# Side-chain swaps in a nanobody against NADH-quinone oxidoreductase

The surface this nanobody covers is mostly loop, bordered by part of a helix and a short stretch of strand, and it mixes hydrophobic side chains with charged ones. It belongs to an NADH-quinone oxidoreductase from Bacillota, and the sequence used here may be a single domain of that protein.

Target sequence: MESNQVMKQIKEKYQQVEILDNHLLVPETDIKAVMKELRDAYGYNVLSNETAVDYQEYFEVIYNICRVPEGDMINIKVKIDREKAEIPSVVDIWPSAGWQEREIFDLLGIRFTDHPDMRRILLEDDFEGHPLRRDFKWVGGRD

Starting nanobody (VHH, 112 residues): EVQLVESGGGLVQAGGSLRLSCVASGIDFDRALMAWYRQPPGNERDWVATIYKSLPVYADSVKGRFTVSRDNAKNTLYLQMNSLEPEDTATYYCWDLIRNIWGQGTLVTVSS

Predicted starting complex, target first:
């Protein structure tokens, strides 16, 4: 089954999912179920990338999932409320999400619920703020 | 040793372009969290842009005019500055946020 047909079947089951040119736009409330189904029913066995972007009014979490050996990819995006800044973790679906979600937390301050070890991975624990946020203010080091 | 060295600054007329470079040595550049900051004469440092992997973020004042990029094979961070205006006059610094190391800066002067 081609990836574009997979996306159509997901939208038929999850009516609030949108299909845009080259990706699925999935509500936060459906993301865990959609991702489990993509892995378990459709064979998307590799999370090749998980990232996020601060669009000022909201955050967008972005996933690239692949089927091996078929070699096709689906791009999934989730818009989340910038003030709440929470989304379910997918680490129980793809273990490689563990460190990628910690990077997103470290740099953007998005918390992944049910993540087994949600803490900074790049910056020191006492670093103030999240430097990929659009409103990040560098306070300046002591000099 | 870990070192960041900026270059490419100079005098340019308004509307012109410059490309700044920041060469990093002694670090794992592929995983570095890098930023450009600038300090206008007599003012505090202002954030310009940050990049992690292929994900750039820009200050509103430079969005659409400046592009941050990296060449991991050369351990080099770039800032392409287009449509320069006199308010872009500053010393430009690169910063490795993870290691908290700054370069020495490179002066950009934009004349009207």
């Amino acid at each position: 089954m081609e990836s574009n047909q997979v996306m159509k079947q997901i939208k038929e089951k999850y009516q609030q999912v949108e299909i845009l040119d080259n990706h699925l736009l999935v509500p936060e409330t459906d993301i865990k179920a959609v991702m489990k189904e993509l892995r378990d029913a459709y064979g998307y066995n590799v999370l090749s990338n998980e990232t996020a972007v601060d669009y000022q009014e909201y955050f967008e979490v972005i996933y690239n999932i692949c089927r091996v050996p078929e070699g096709d990819m689906i791009n999934i995006k989730v818009k989340i409320d910038r003030e709440k800044a929470e989304i379910p973790s997918v680490v129980d679906i793809w273990p490689s999400a563990g460190w990628q979600e910690r990077e997103i937390f470290d740099l953007l301050g998005i918390r992944f619920t049910d993540h087994p070890d949600m803490r900074r991975i790049l910056l020191e624990d006492d670093f103030e703020g999240h430097p990929l946020r659009r409103d990040f203010k560098w306070v300046g080091g002591r000099d | 040793e870990v070192q960041l060295v900026e270059s490419g600054g100079g005098l340019v007329q308004a509307g012109g372009s410059l490309r700044l470079s920041c060469v990093a040595s002694g670090i794992d550049f592929d995983r570095a969290l890098m930023a450009w900051y600038r300090q206008p004469p007599g003012n505090e440092r202002d954030w310009v842009a940050t990049i992690y992997k292929s994900l750039p973020v820009y200050a509103d004042s430079v969005k659409g005019r400046f592009t941050v990029s990296r060449d991991n094979a050369k351990n080099t961070l770039y800032l392409q500055m287009n449509s320069l205006e006199p308010e872009d006059t500053a010393t430009y610094y690169c910063w490795d946020l993870i290691r908290n190391i700054w370069g020495q800066g490179t002066l950009v002067t934009v004349s009207s």

Nothing here is measured at the bench; every structure and outcome is a computational prediction. Numbering runs sequentially along each chain and follows no antibody scheme.

In the starting model, the binder's CDR2 loop reaches target residues T51, E103, L107, L122, L132 and R134. CDR1 meets target L107 and L123, CDR3 meets target L122, P131 and W138, and the framework adds contacts at R134 and W138. Each trial makes one swap in the running best, initially the starting design, and is judged against it.

## Trial 1: K53->N

Binder K53, in CDR2, forms a salt bridge with target E103. With asparagine in its place the modelled interaction gets weaker, so lysine stays. The variant cannot be placed reliably on the target. A shorter, neutral side chain probably cannot replace the charge pair.

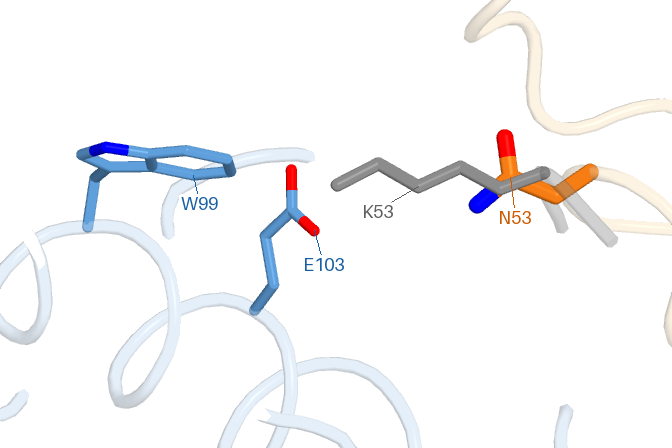
K53->N beside target W99 and E103, with the old side chain in gray, the new one in orange and target residues in blue. The close-ups each come from a single predicted structure, whose polar contacts are dashed; the text follows the consensus of the predictions, so the two can differ.

## Trial 2: Y58->D

Binder Y58, in CDR2, makes a backbone hydrogen bond to target R134. Aspartate is favored by the calculation, and D58 enters the running best. It keeps the backbone bond and adds a salt bridge to the same arginine, which is the likely source of the gain.

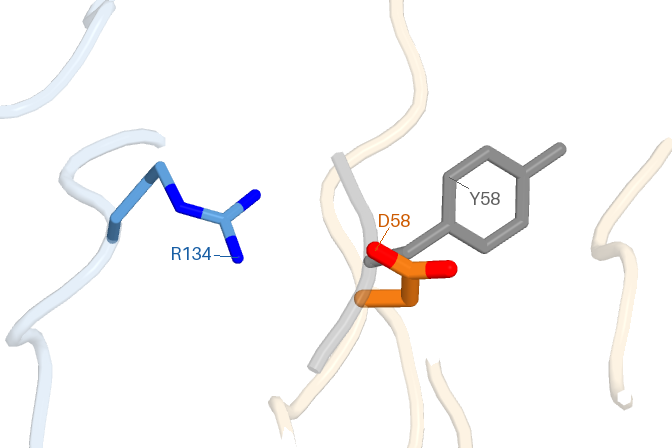
Y58->D shown with target R134.

## Trial 3: L33->F

Binder L33, in CDR1, rests against target L107, L123 and P131. Phenylalanine is predicted to impair binding severely and is dropped. No dependable bound arrangement emerges. Both side chains are hydrophobic, so the trouble may be fitting a larger, rigid ring into space that suits leucine.

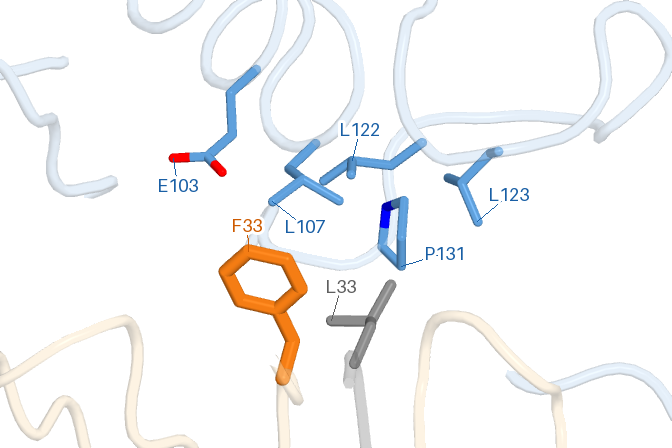
L33->F among target E103, L107, L122, L123 and P131.

## Trial 4: I98->W

Binder I98, in CDR3, lies against target L122. When it becomes tryptophan, the modelled interface deteriorates sharply, and isoleucine is kept. The binder's position becomes too uncertain to read contacts from. The bulky indole may crowd this part of the target.

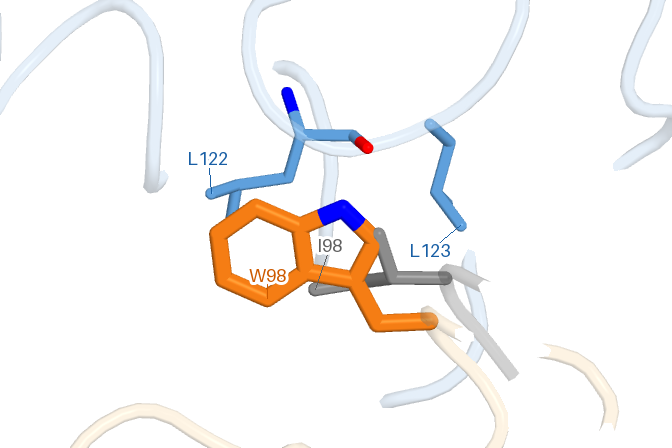
I98->W next to target L122 and L123.

## Trial 5: L33->D

Aspartate replaces binder L33, the CDR1 contact for target L107, L123 and P131. The predicted effect is strongly negative, and leucine remains. The calculation finds no convincing complex. Burying a carboxylate among nonpolar side chains would strip it of water without supplying a partner. Together with the phenylalanine result, this suggests that both shape and hydrophobicity matter here.

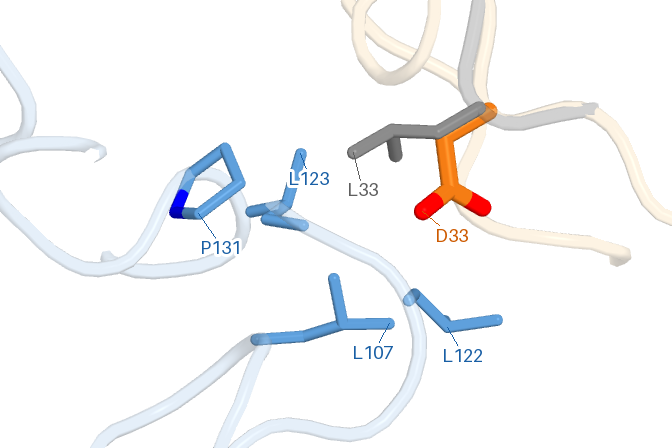
L33->D, with the variant laid onto the earlier design's pose, near target L107, L122, L123 and P131.

## Trial 6: R31->K

In the running best, binder R31 of CDR1 forms a salt bridge with target E103. Lysine leaves the modelled interaction essentially unchanged and is not adopted. K31 makes no persistent contact with the target. The bridge from this position therefore seems dispensable, perhaps because binder Y52 and K53 already engage E103.

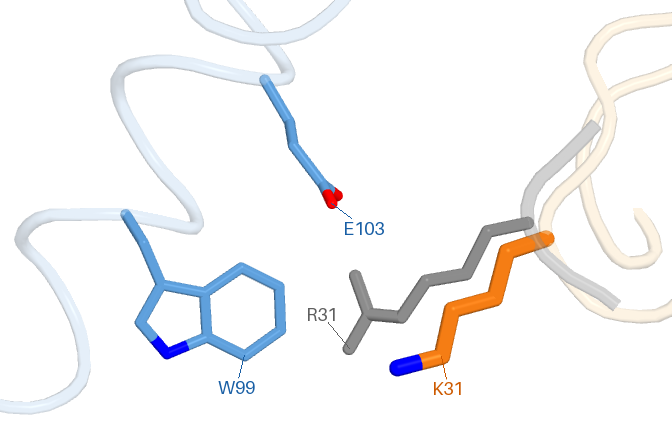
R31->K shown with target W99 and E103.

## Trial 7: K53->H

Histidine takes the place of binder K53, the CDR2 salt-bridge partner of target E103. The swap is disfavored by the calculation and set aside. Its placement on the target is uncertain. Histidine is shorter than lysine and mostly uncharged at neutral pH, so, like asparagine, it probably lacks the reach and charge that suit E103.

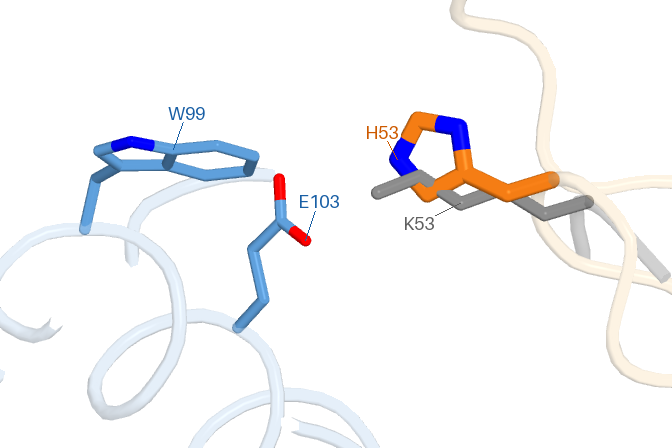
K53->H near target W99 and E103.

## Trial 8: L97->S

Binder L97, in CDR3, sits against target P131. With serine the modelled interaction gets much weaker, so leucine is retained. No well-defined binding mode remains. A small polar side chain presumably cannot cover the nonpolar proline ring as leucine does.

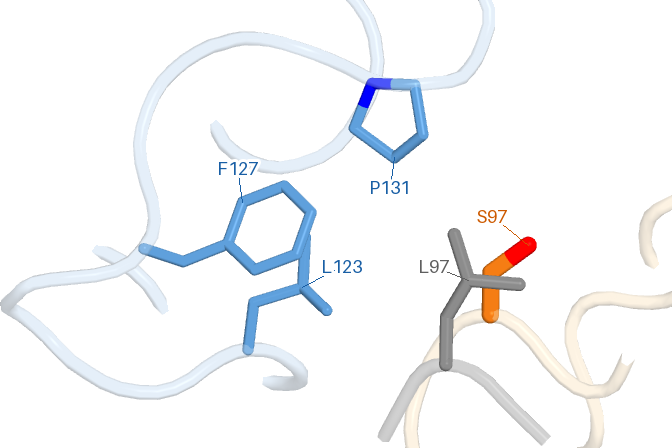
L97->S with target L123, F127 and P131.

## Trial 9: L55->M

Binder L55, in CDR2, touches T51 on the target's strand. Methionine is predicted to improve binding and joins D58 in the running best. M55 keeps T51 and also reaches target A52 and L132, although binder L33 loses target L123. The longer, flexible side chain probably helps by spanning strand and loop.

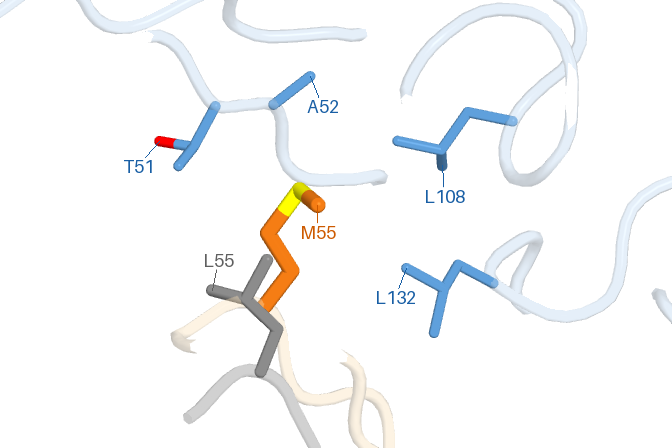
L55->M among target T51, A52, L108 and L132.

## Trial 10: Y52->V

Binder Y52, in CDR2, hydrogen-bonds to target E103 and lies against E103, L107 and L122. Valine is heavily disfavored by the calculation, and tyrosine stays. The variant has no trustworthy position on the target. Valine offers neither a broad ring nor a hydroxyl, so it likely gives up packing and the hydrogen bond together.

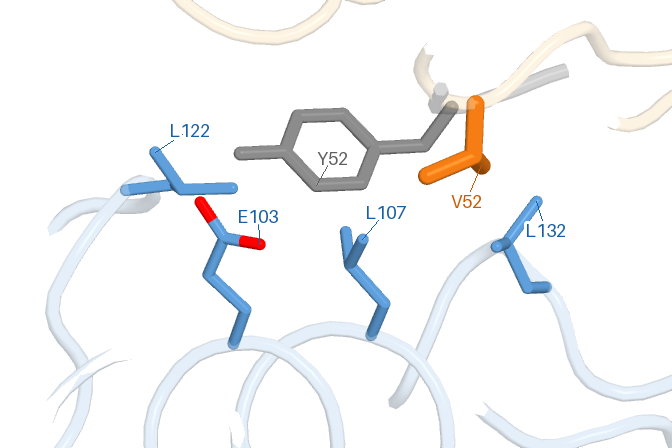
Y52->V facing target E103, L107, L122 and L132.

## Trial 11: V57->M

Binder V57, in CDR2, contacts target L132 and R134. The predicted effect of methionine is negative, leaving valine in place. M57 keeps both neighbors and adds target R133, while binder M55 loses target A52. These contacts do not clearly explain the result, but touching more residues is evidently no guarantee of a gain.

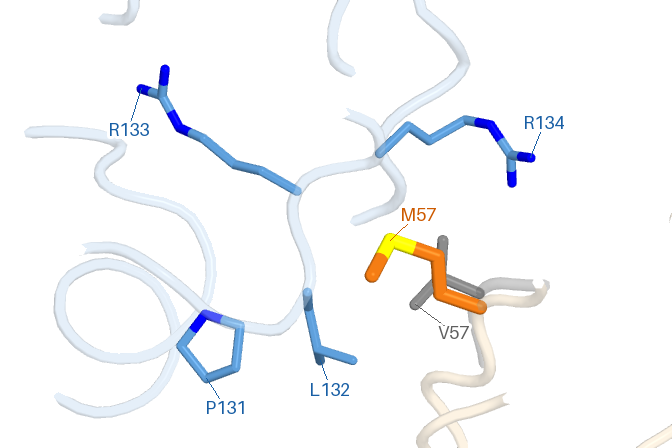
V57->M alongside target P131, L132, R133 and R134.

## Trial 12: Y52->R

Arginine replaces binder Y52, which bonds to target E103 and also contacts L107 and L122. The modelled interface deteriorates greatly, and the swap is discarded. No reliable complex is found. Arginine could in principle pair with the glutamate, but its flexible, charged side chain is probably a poor substitute for a ring beside two leucines.

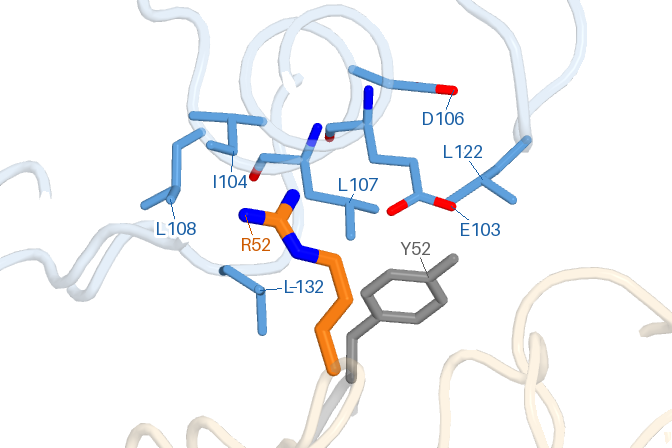
Y52->R, with the variant laid onto the earlier design's pose, amid target residues including E103, D106, L107 and L122.

## Trial 13: W95->V

Binder W95, in CDR3, leans on target W138. With valine the modelled interface improves, and V95 is carried forward with M55 and D58.

V95 itself has no lasting contact with the target, and the gains appear elsewhere. Binder framework residue Y37 now hydrogen-bonds to the backbone of target W138 and touches V139. Binder L33 regains target L123, while binder M55 loses target A52. Removing the large indole may let the target's loop settle closer to the framework.

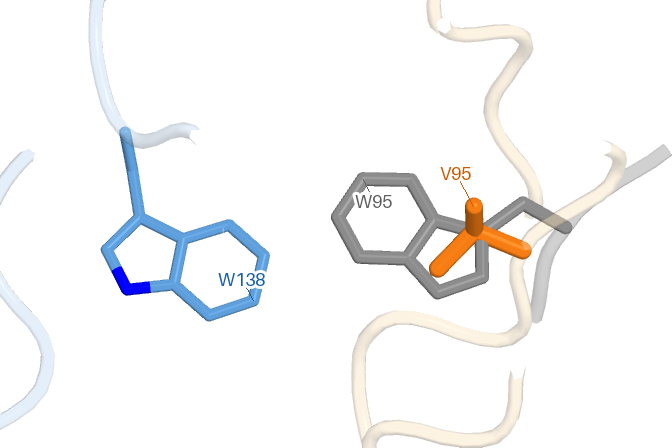
W95->V beside target W138.

## Trial 14: D58->V

Binder D58, in CDR2, holds a salt bridge with target R134. On changing it to valine, the modelled interaction gets weaker, so aspartate is kept. V58 only grazes R134, and binder N100 loses its contact with target W138. Aspartate is preferred over both tyrosine and valine, which points to its negative charge as the useful feature.

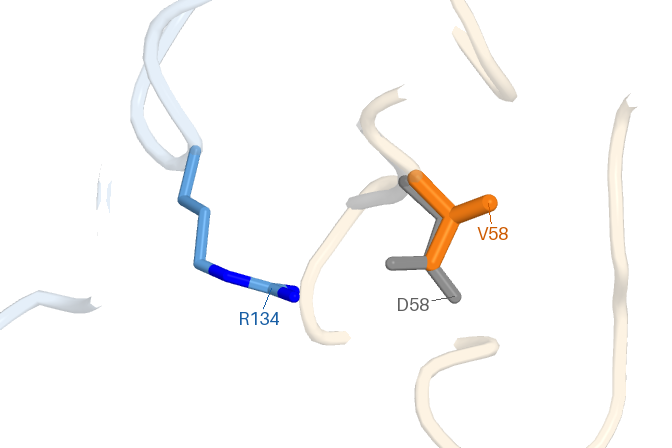
D58->V shown with target R134.

## Trial 15: I98->Q

Glutamine replaces binder I98, the CDR3 neighbor of target L122. The predicted effect is about neutral, and the running best keeps isoleucine. Q98 just brushes target L122 and L123, and binder L33 loses target P131. Close hydrophobic contact at position 98 seems optional, which makes bulk the likelier problem with tryptophan.

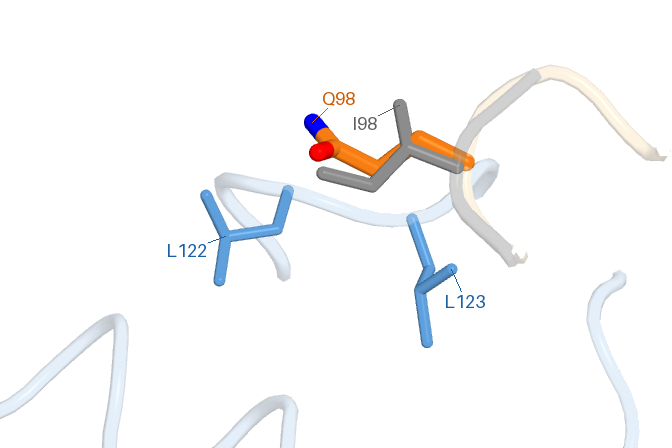
I98->Q next to target L122 and L123.

## Trial 16: L97->V

Binder L97 now touches both P131 and W138 of the target. Valine is predicted to impair binding and is not kept. V97 loses P131 and scarcely reaches W138. Binder Y37 loses its backbone hydrogen bond to target W138 and its contact with V139, and binder L33 loses target L123, although binder M55 recovers target A52. Leucine's length appears necessary to span the site. Valine may cost less than serine did because it retains some nonpolar bulk.

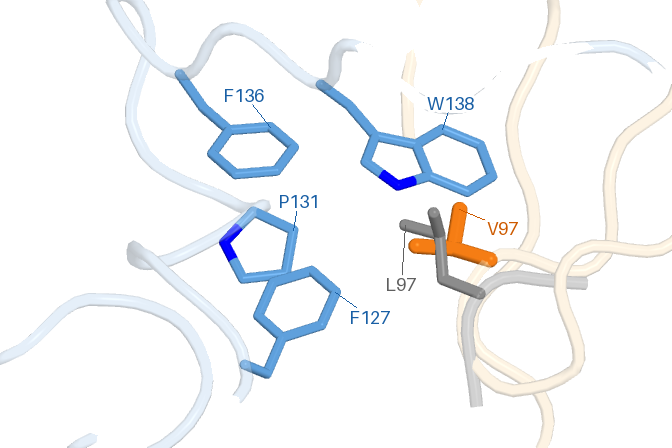
L97->V among target F127, P131, F136 and W138.

## Trial 17: Y52->F

Binder Y52 hydrogen-bonds to target E103 and packs against E103, L107 and L122; phenylalanine removes only its hydroxyl. The modelled interaction gets far weaker, and tyrosine remains. F52 touches the same target residues but cannot make the hydrogen bond. Binder L33 also loses target L123, and binder Y37 loses its bond to the target's W138 backbone and its contact with V139. The ring alone is not enough, and the three swaps at this position suggest that it needs a ring presenting a hydroxyl to E103.

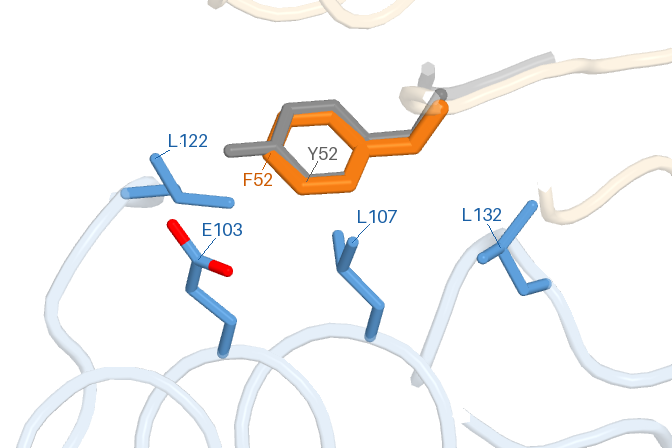
Y52->F facing target E103, L107, L122 and L132.

## The design with L55->M, Y58->D and W95->V

The best design overall carries these three swaps. The calculation favors it strongly over the starting nanobody, although confidence in its predicted interface is only moderate.

Final sequence: EVQLVESGGGLVQAGGSLRLSCVASGIDFDRALMAWYRQPPGNERDWVATIYKSMPVDADSVKGRFTVSRDNAKNTLYLQMNSLEPEDTATYYCVDLIRNIWGQGTLVTVSS

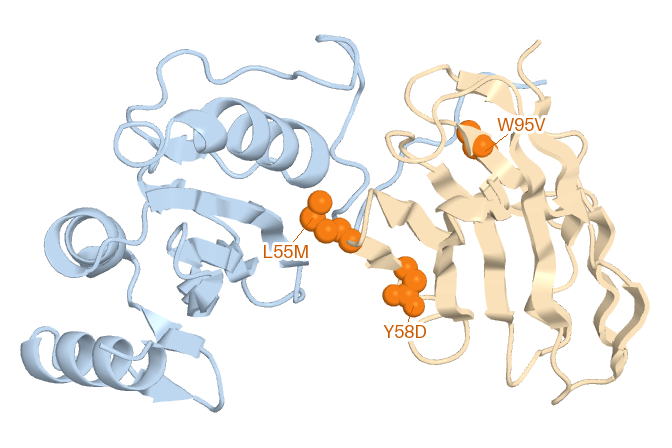
The whole final complex, with the target in pale blue, the binder in pale orange and the side chains that differ from the start as orange spheres.

## What this target wants from a binder

At target E103, the predictions favor a binder with tyrosine at 52, supplying both ring and hydroxyl, and lysine at 53 for a salt bridge. Target R134 is best met by a negative charge at binder position 58, alongside the bridge from binder D60.

On the nonpolar surface, the predictions favor aliphatic side chains of matching length. Binder L33 covers target L107, L123 and P131, binder L97 spans target P131 and W138, and binder M55 links target T51 and L132. Compact valine is preferred to methionine at binder position 57 and to tryptophan at 95, where it seems to leave room for binder Y37 to reach the target backbone.

The changes to avoid, by the same predictions, are removing the hydroxyl at binder position 52, neutralizing 53 or 58, shortening 97, placing an aromatic ring or an acid at 33, and putting tryptophan at 98. Lysine at 31 and glutamine at 98 are tolerated but bring no predicted gain.